Student: The target is catechol-2,3-dioxygenase, with this sequence: MPYSAPAATRIGHVHLKVSDLDRAIAFYSGALGFSLTQRYGQQAAFLGAGGYHHHIGLNTWDSAGGTPPPARHTGLYHSAFLYPDRAALAAVVKRVVDAGIAIDGAADHGVSEAVYLRDPDQNGVELYRDRPEADWPRDADGQIAMFNRPLDVPALLTLA

The starting minibinder is: RFVTYEIRYRVRAENIPEQARYLYRNALGYGSGGPRVRSFRLEPAPDDPDYYYLYVTFTFEERR

Predicted starting complex, target first:
Amino acid sequence: MPYSAPAATRIGHVHLKVSDLDRAIAFYSGALGFSLTQRYGQQAAFLGAGGYHHHIGLNTWDSAGGTPPPARHTGLYHSAFLYPDRAALAAVVKRVVDAGIAIDGAADHGVSEAVYLRDPDQNGVELYRDRPEADWPRDADGQIAMFNRPLDVPALLTLA
Amino acid sequence: RFVTYEIRYRVRAENIPEQARYLYRNALGYGSGGPRVRSFRLEPAPDDPDYYYLYVTFTFEERR
């Protein structure tokens, strides 16, 4: 019998190597609004939303004072954080803009809207929301038909 | 009454014309209180010569 993961399986957290713990906390907590749930000196920190024990783990064990991997190396492309609705996405994107953090891309996929950026250690970050299923684009056969169009970030920010 | 934002985009040099046209075109559709682009500014990205930072300043009327 082939094994299938249970339908309710979710990615529970990401754990990132960072070069400077305080700087990483300033990004994920100060800018993105995840709450610091636990910290171990300069070695590790855990952050979460909604009272969860952690969505994000950070450590400096073998990366303190280090640099991002060079281009053309394999690794994590981005961590994606799913927001409950368009207003929540607008709110976090406003925090990104207010902090002066560069936006690498912004896309409307039809089923979702996404904004792409990087943390201070160049780990990729995606902030997105799903549209309600009733609004998903479909082809003539009723199949989901995602697209890739630019997202109007100024328009999104009017919702914040 | 009016809010001003600056968005900092990191864009490949070859994509700058399309990105700027898209943002400007959207601004021309503004109505009362909608976003209005005030300026664009370019700076080379210091870490990669293929990339620029495109700064877009826009305003809109804040709703209560």

Tutor: Every structure here is computed, and every statement about binding is inferred from those structures rather than measured.

Student: What happens with P35E, in a loop of the binder?

Tutor: Computed binding goes down. Pro35 rests against the target's Pro154 and Thr158. Glu35 keeps Pro154 and trades Thr158 for Ala155, but it puts a negative charge near the target's Asp152, and the binder's Asn26 loses its hydrogen bond to that aspartate. Repulsion is a likely cause, so the starting design remains the parent sequence.

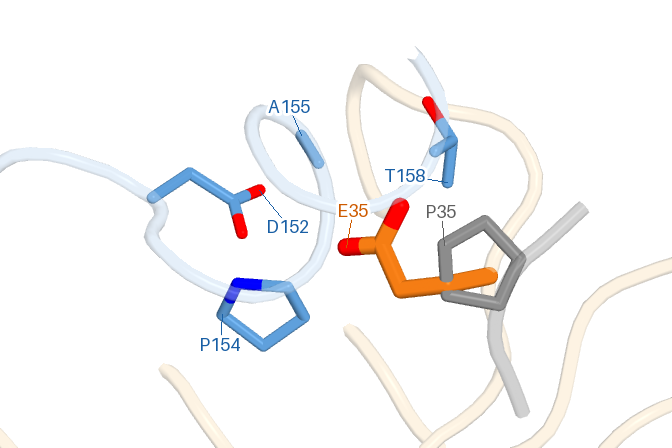
P35E beside the target's Asp152, Pro154, Ala155 and Thr158, with the old side chain gray, the new one orange and target residues blue. Only one of the repeated predictions is pictured each time, with dashes for its possible hydrogen bonds; the text goes by what most predictions agree on, which may be fewer bonds.

Student: What about Y5G+R8N+F58E?

Tutor: It scores far below the parent sequence, with no reliable placement on the target. In the parent, Tyr5 on the first strand covers the target's Lys94, Val97 and Leu157. Arg8 lies against target Ala102 and pairs its backbone with Ile103, while Phe58 on the third strand meets target Pro154. Losing two aromatic rings probably hurts, but the swaps cannot be judged separately.

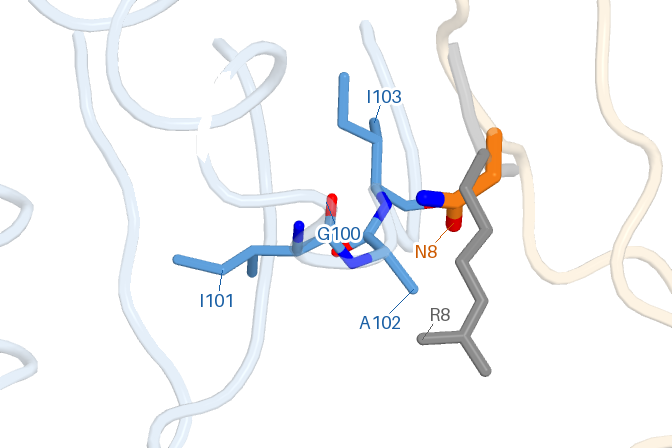
R8N near the target's Gly100, Ala102 and Ile103, with the variant laid onto the earlier design's pose.

Student: And Y22W, in the binder's helix?

Tutor: This swap is predicted to strengthen binding and enters the parent sequence. Tyr22 lies over the target's Pro150, Leu151 and Asp152, hydrogen bonding to the backbone there. Trp22 gives up that bonding but covers the same residues, and the binder's Arg10 now touches target Asp104. The broader ring seems to be worth more on this loop than the hydroxyl.

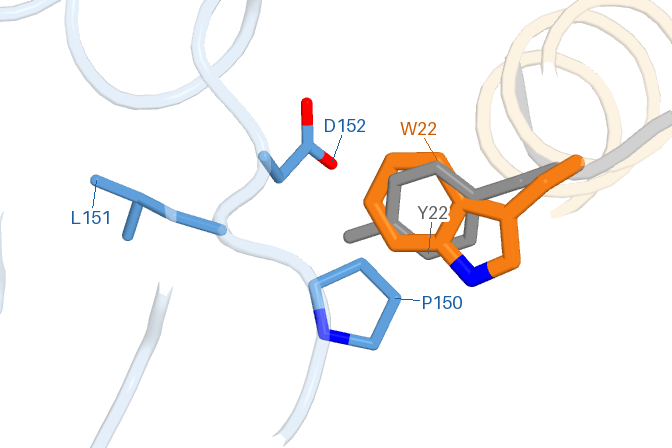
Y22W against the target's Pro150, Leu151 and Asp152.

Student: How does N26D, a turn along that helix, fare?

Tutor: It is a poorer predicted binder, so the parent keeps Asn26. The asparagine donates a hydrogen bond to the target's Asp152. Aspartate has nearly the same shape, but it cannot normally donate that bond, and it sets one negative charge beside another. As with Glu35, an acid seems unwelcome here.

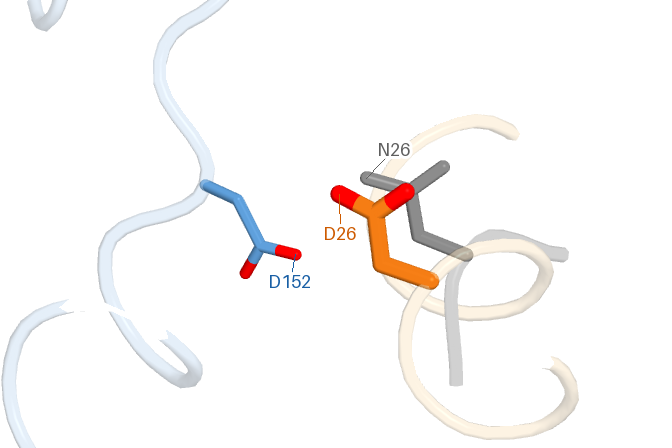
N26D next to the target's Asp152.

Student: What does Y5W+R8F+W22L do?

Tutor: Computed binding drops sharply, and the complex becomes too uncertain to read contacts from. The variant enlarges the ring that meets the target's Lys94 and Leu157, removes Arg8's hydrogen bond to the backbone of target Gly100, and shrinks the side chain over target Pro150 to Asp152. Any of these could contribute.

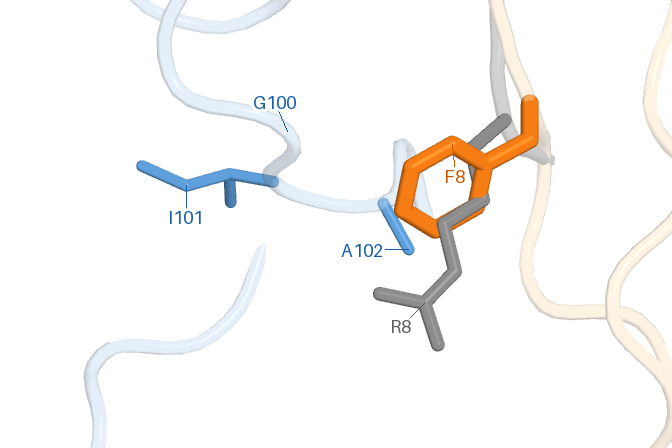
R8F near the target's Gly100, Ile101 and Ala102.

Student: What about Y5I alone?

Tutor: That scores far below the parent sequence, again without a dependable docked structure. Tyr5 lies against the target's Lys94 and Leu157, and here its replacement is the only change. Isoleucine is hydrophobic and suits a strand, so I infer that the site needs more than that, perhaps tyrosine's reach and flat face.

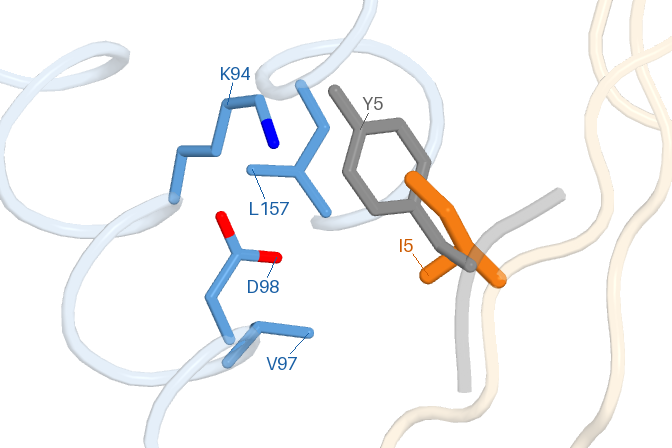
Y5I by the target's Lys94, Val97, Asp98 and Leu157.

Student: How about R8K+N26Q+R63K?

Tutor: Computed binding goes up, and all three swaps are carried forward. Lys8 loses arginine's hydrogen bond to target Gly100 but retains the contact with Ala102 and the backbone pairing with Ile103. Gln26 leans against target Asp152, where Asn26 makes a hydrogen bond. Neither residue at binder position 63 holds a steady contact. These contacts do not explain the gain.

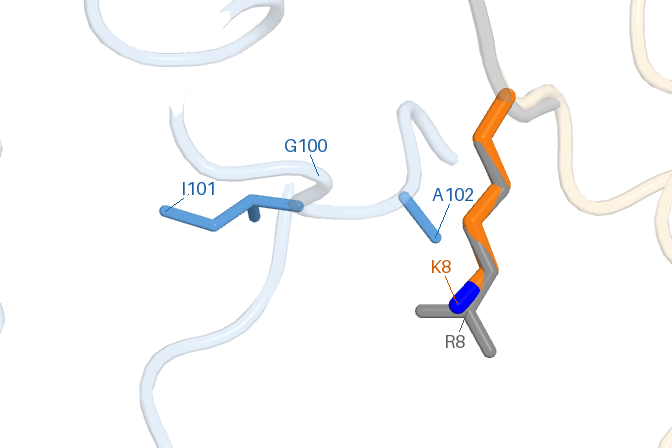
R8K beside the target's Gly100, Ile101 and Ala102.

Student: And V37I+D47G?

Tutor: The pair scores above the parent sequence, and both are kept. Position 37 is on the binder's second strand and position 47 is in a loop, and neither steadily touches the target before or after. Isoleucine might fill out the fold, or glycine might ease a turn, but the interface offers no explanation.

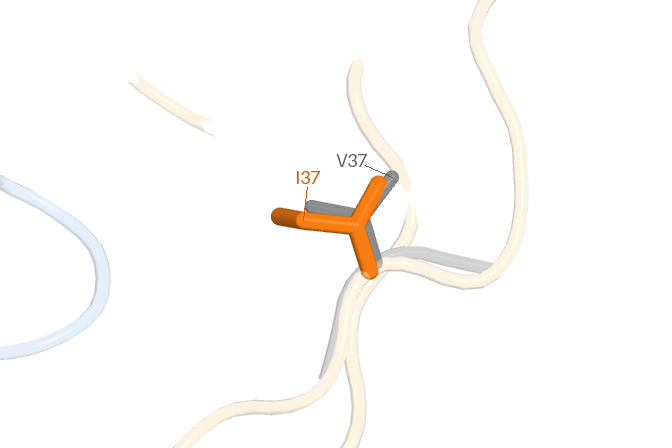
V37I, with no target residue close enough to be drawn.

Student: What comes of K8R+L23F+P35R?

Tutor: They are predicted to weaken binding. Arg8 regains the bond to target Gly100, and Arg35 forms a salt bridge with target Asp152. However, Phe23 loses leucine's contact with target Pro154, the binder's Gln26 and Tyr30 both let go of Asp152, and its Tyr5 gains a hydrogen bond to target Lys94 while leaving Leu157. The new polar links apparently fail to repay what is displaced.

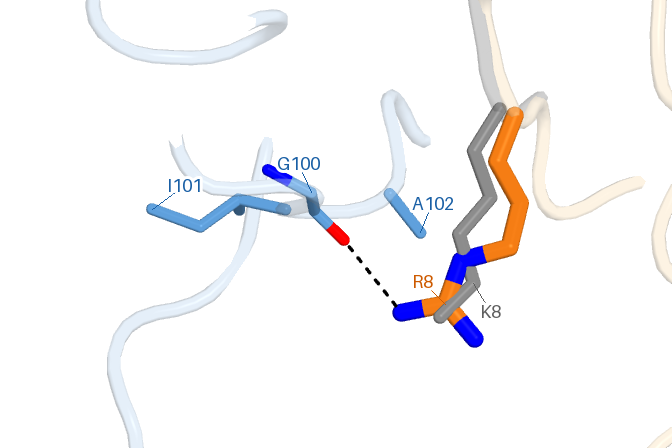
K8R near the target's Gly100, Ile101 and Ala102.

Student: What about F58A+F60V+E61P, along the third strand?

Tutor: This is a better predicted binder and becomes the parent sequence. Ala58 keeps phenylalanine's contact with target Pro154 but loses Leu157. Val60 meets the target's Pro154, Leu157 and Thr158, where Phe60 reaches only Thr158. Pro61 also touches Thr158, unlike the glutamate, and the binder's Lys63 now reaches target Leu159 and Ala160. Smaller side chains may let the strand settle closer to the target's helix, though no single swap can take the credit.

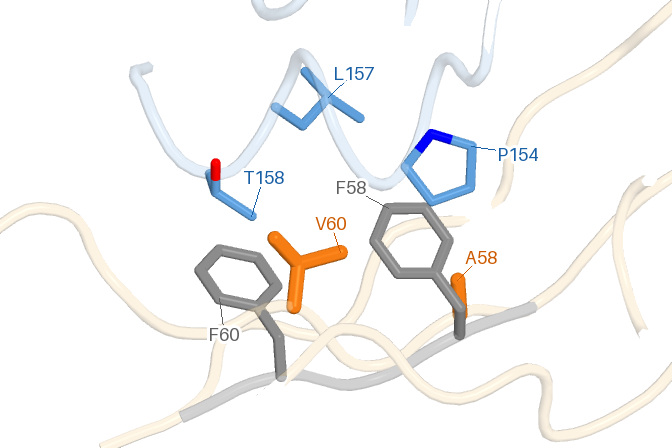
F60V and F58A against the target's Pro154, Leu157 and Thr158.

Student: And I7V+Y9L, on the first strand?

Tutor: Computed binding falls. Ile7 sits among the target's Val97, Val153, Pro154 and Leu157, whereas the shorter valine reaches only Val97 and Val153. Leu9 keeps tyrosine's contact with target Ile103 but loses Val153. Together they probably leave this hydrophobic patch underfilled, and neither is adopted.

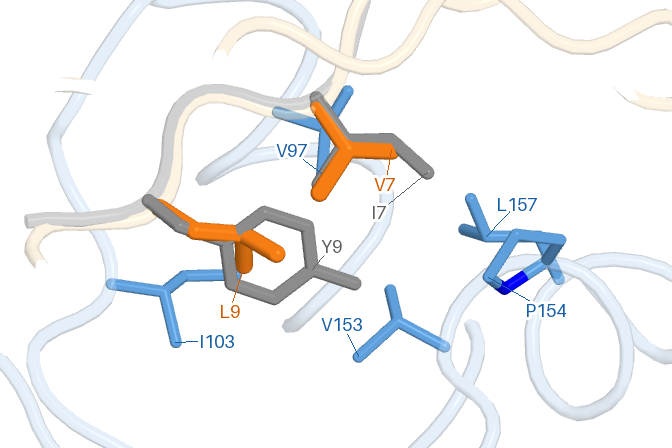
I7V and Y9L among the target's Val97, Ile103, Val153, Pro154 and Leu157.

Student: How does Q26S+P35V compare?

Tutor: It scores below the parent sequence. Ser26 no longer reaches the target's Asp152 as glutamine does. Val35 holds target Pro154 but loses Thr158, which also slips away from the binder's Pro61. A new salt bridge from binder Arg10 to target Asp104 seems insufficient to compensate, perhaps because Arg10 also comes near the target's positive Arg118.

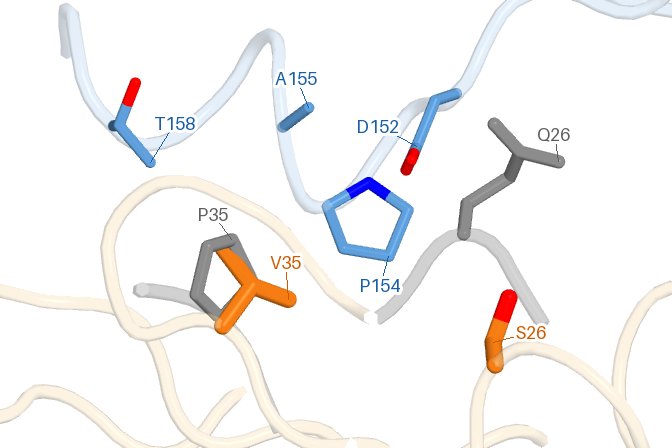
P35V and Q26S by the target's Asp152, Pro154, Ala155 and Thr158.

Student: What happens with Y5N+Y9I?

Tutor: The result is a much poorer predicted binder. Asn5 hydrogen bonds to target Lys94 and still touches Leu157, but loses Val97. Ile9 only grazes target Ile103 and misses Val153. The binder's Val60 also loses target Pro154 and Leu157, suggesting that the two tyrosines, or one of them, help seat the rest of the sheet.

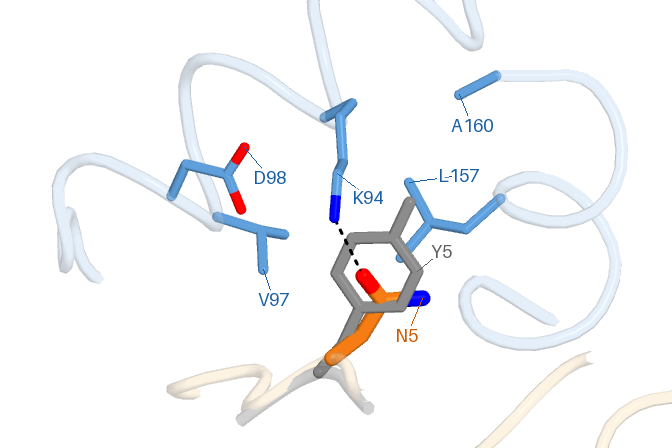
Y5N near the target's Lys94, Val97 and Leu157.

Student: And Y5W+K8I+L23W?

Tutor: These are predicted to weaken binding greatly. Trp5 keeps tyrosine's target partners and adds Asp98, Ile8 adds target Gly100, and Trp23 rests on target Pro154, which Leu23 only brushes. The contacts do not account for the loss. The bulky rings might strain the fit, and a longer contact list is evidently no guarantee of a better prediction.

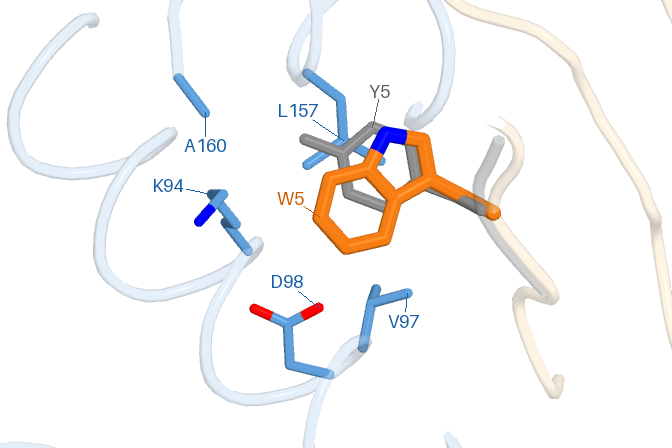
Y5W near the target's Lys94, Val97, Asp98 and Leu157.

Student: What does G29R do in the binder's helix?

Tutor: Computed binding is essentially unchanged, and the parent keeps Gly29. Neither glycine nor arginine makes steady contact with the target. The neighboring binder residue Tyr30 loses its hydrogen bond to target Asp152, so that bond may be dispensable, or its loss may be offset by arginine's better fit in a helix.

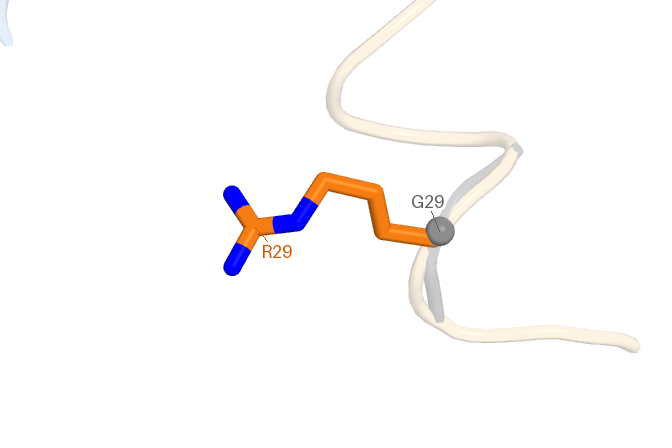
G29R, with no target residue near enough to be shown.

Student: What about W22F+P61E?

Tutor: The variant scores below the parent sequence. Phe22 meets the same target residues as tryptophan, Pro150 through Asp152, with a smaller ring. Glu61 keeps only a faint touch on target Thr158, and nearby the binder's Val60 and Lys63 lose target Leu157 and Leu159, respectively. A looser strand end and thinner cover on the loop are both plausible causes.

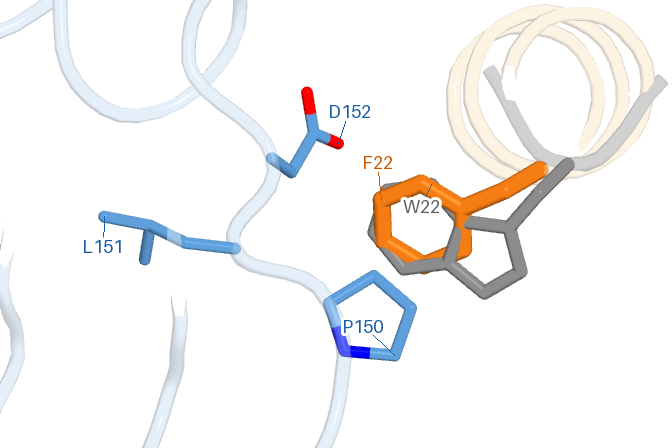
W22F against the target's Pro150, Leu151 and Asp152.

Student: How does Y9R+P35F+A58E fare?

Tutor: Computed binding goes far down, and no trustworthy arrangement of the two proteins emerges. In the parent, Tyr9 touches the target's Ile103 and Val153, while Pro35 and Ala58 both meet target Pro154. Putting charges at two of these nonpolar contacts and a large ring at the third could disrupt the fit in several ways.

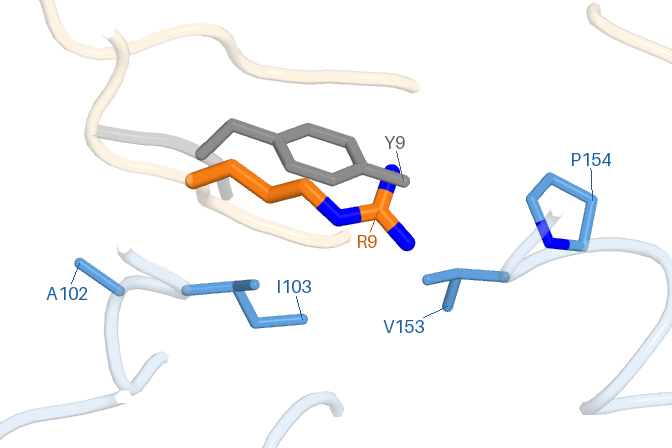
Y9R near the target's Ile103, Val153 and Pro154, with the variant superimposed on the earlier design's pose.

Student: And K8F+W22M+Q26R?

Tutor: It scores far below the parent sequence. Phe8 preserves lysine's contacts with the target's Ala102 and Ile103, and Arg26 adds a salt bridge to target Asp152. But Met22 loses target Leu151, and the binder's Tyr53 loses Ala102. Giving up the tryptophan ring may matter, although these modest changes do not clearly explain so large a drop.

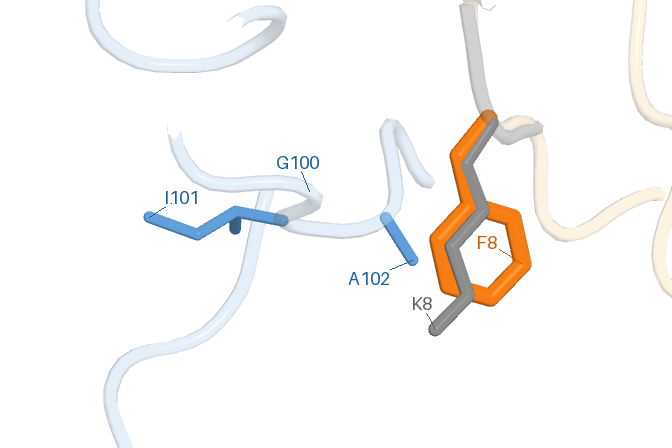
K8F beside the target's Gly100, Ile101 and Ala102.

Student: What does Y5Q do?

Tutor: It is predicted to weaken binding. Gln5 keeps target Leu157 but loses Lys94 and Val97, and the binder's Ala58 and Val60 both come away from target Pro154. Since this is a lone swap, it suggests that tyrosine both covers its own patch and helps position the third strand.

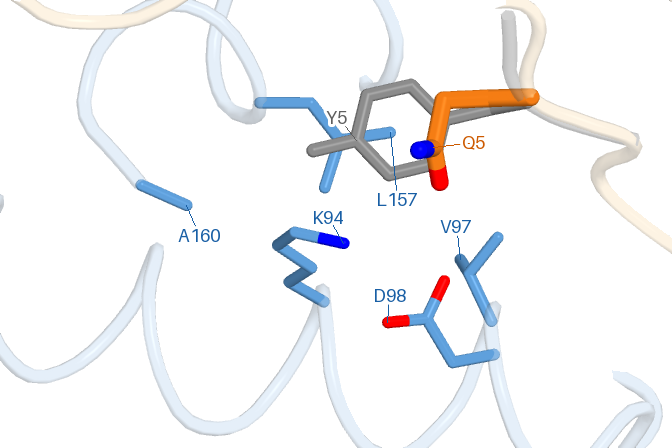
Y5Q by the target's Lys94, Val97 and Leu157.

Student: Which design is best overall?

Tutor: The one that accumulates Y22W, R8K+N26Q+R63K, V37I+D47G and F58A+F60V+E61P. It scores far above the starting design, and its interface is predicted with confidence. Its sequence is: RFVTYEIKYRVRAENIPEQARWLYRQALGYGSGGPRIRSFRLEPAPGDPDYYYLYVTATVPEKR

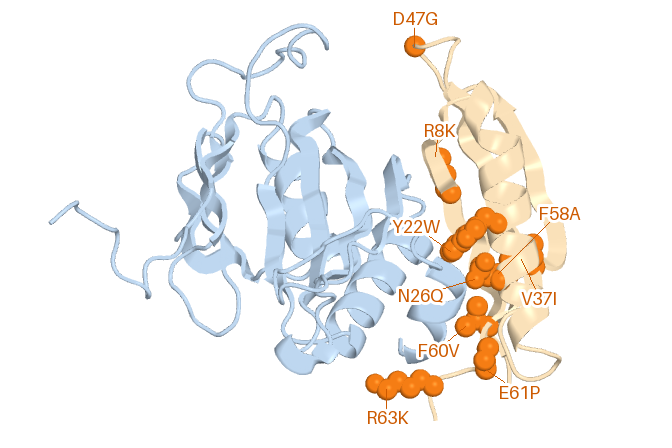
The whole final complex, with the target pale blue, the binder pale orange and side chains that differ from the start as orange spheres.

Student: So what does this target want from a binder?

Tutor: The predictions favor a largely nonpolar fit, with the binder's Lys8 and Arg10 pairing through their backbones to target Ile103. On that strand, they favor Tyr5 over the target's Lys94, Val97 and Leu157, with Ile7 and Tyr9 filling the hydrophobic patch around target Val153. Position 5 has the most direct support, since both lone replacements lower computed binding.

In the binder's helix, they favor a broad ring, Trp22, over the target's Pro150 to Asp152, with neutral Gln26 and Tyr30 beside Asp152. Along the target's helix from Pro154 to Thr158, they favor the compact binder residues Pro35, Ala58, Val60 and Pro61, though the last three are supported as a group.

They argue against acids near target Asp152, against shortening the hydrophobic side chains of the first strand, and against giving up close packing for a salt bridge. Variants that gain such a bridge alongside other changes still come out as poorer predicted binders.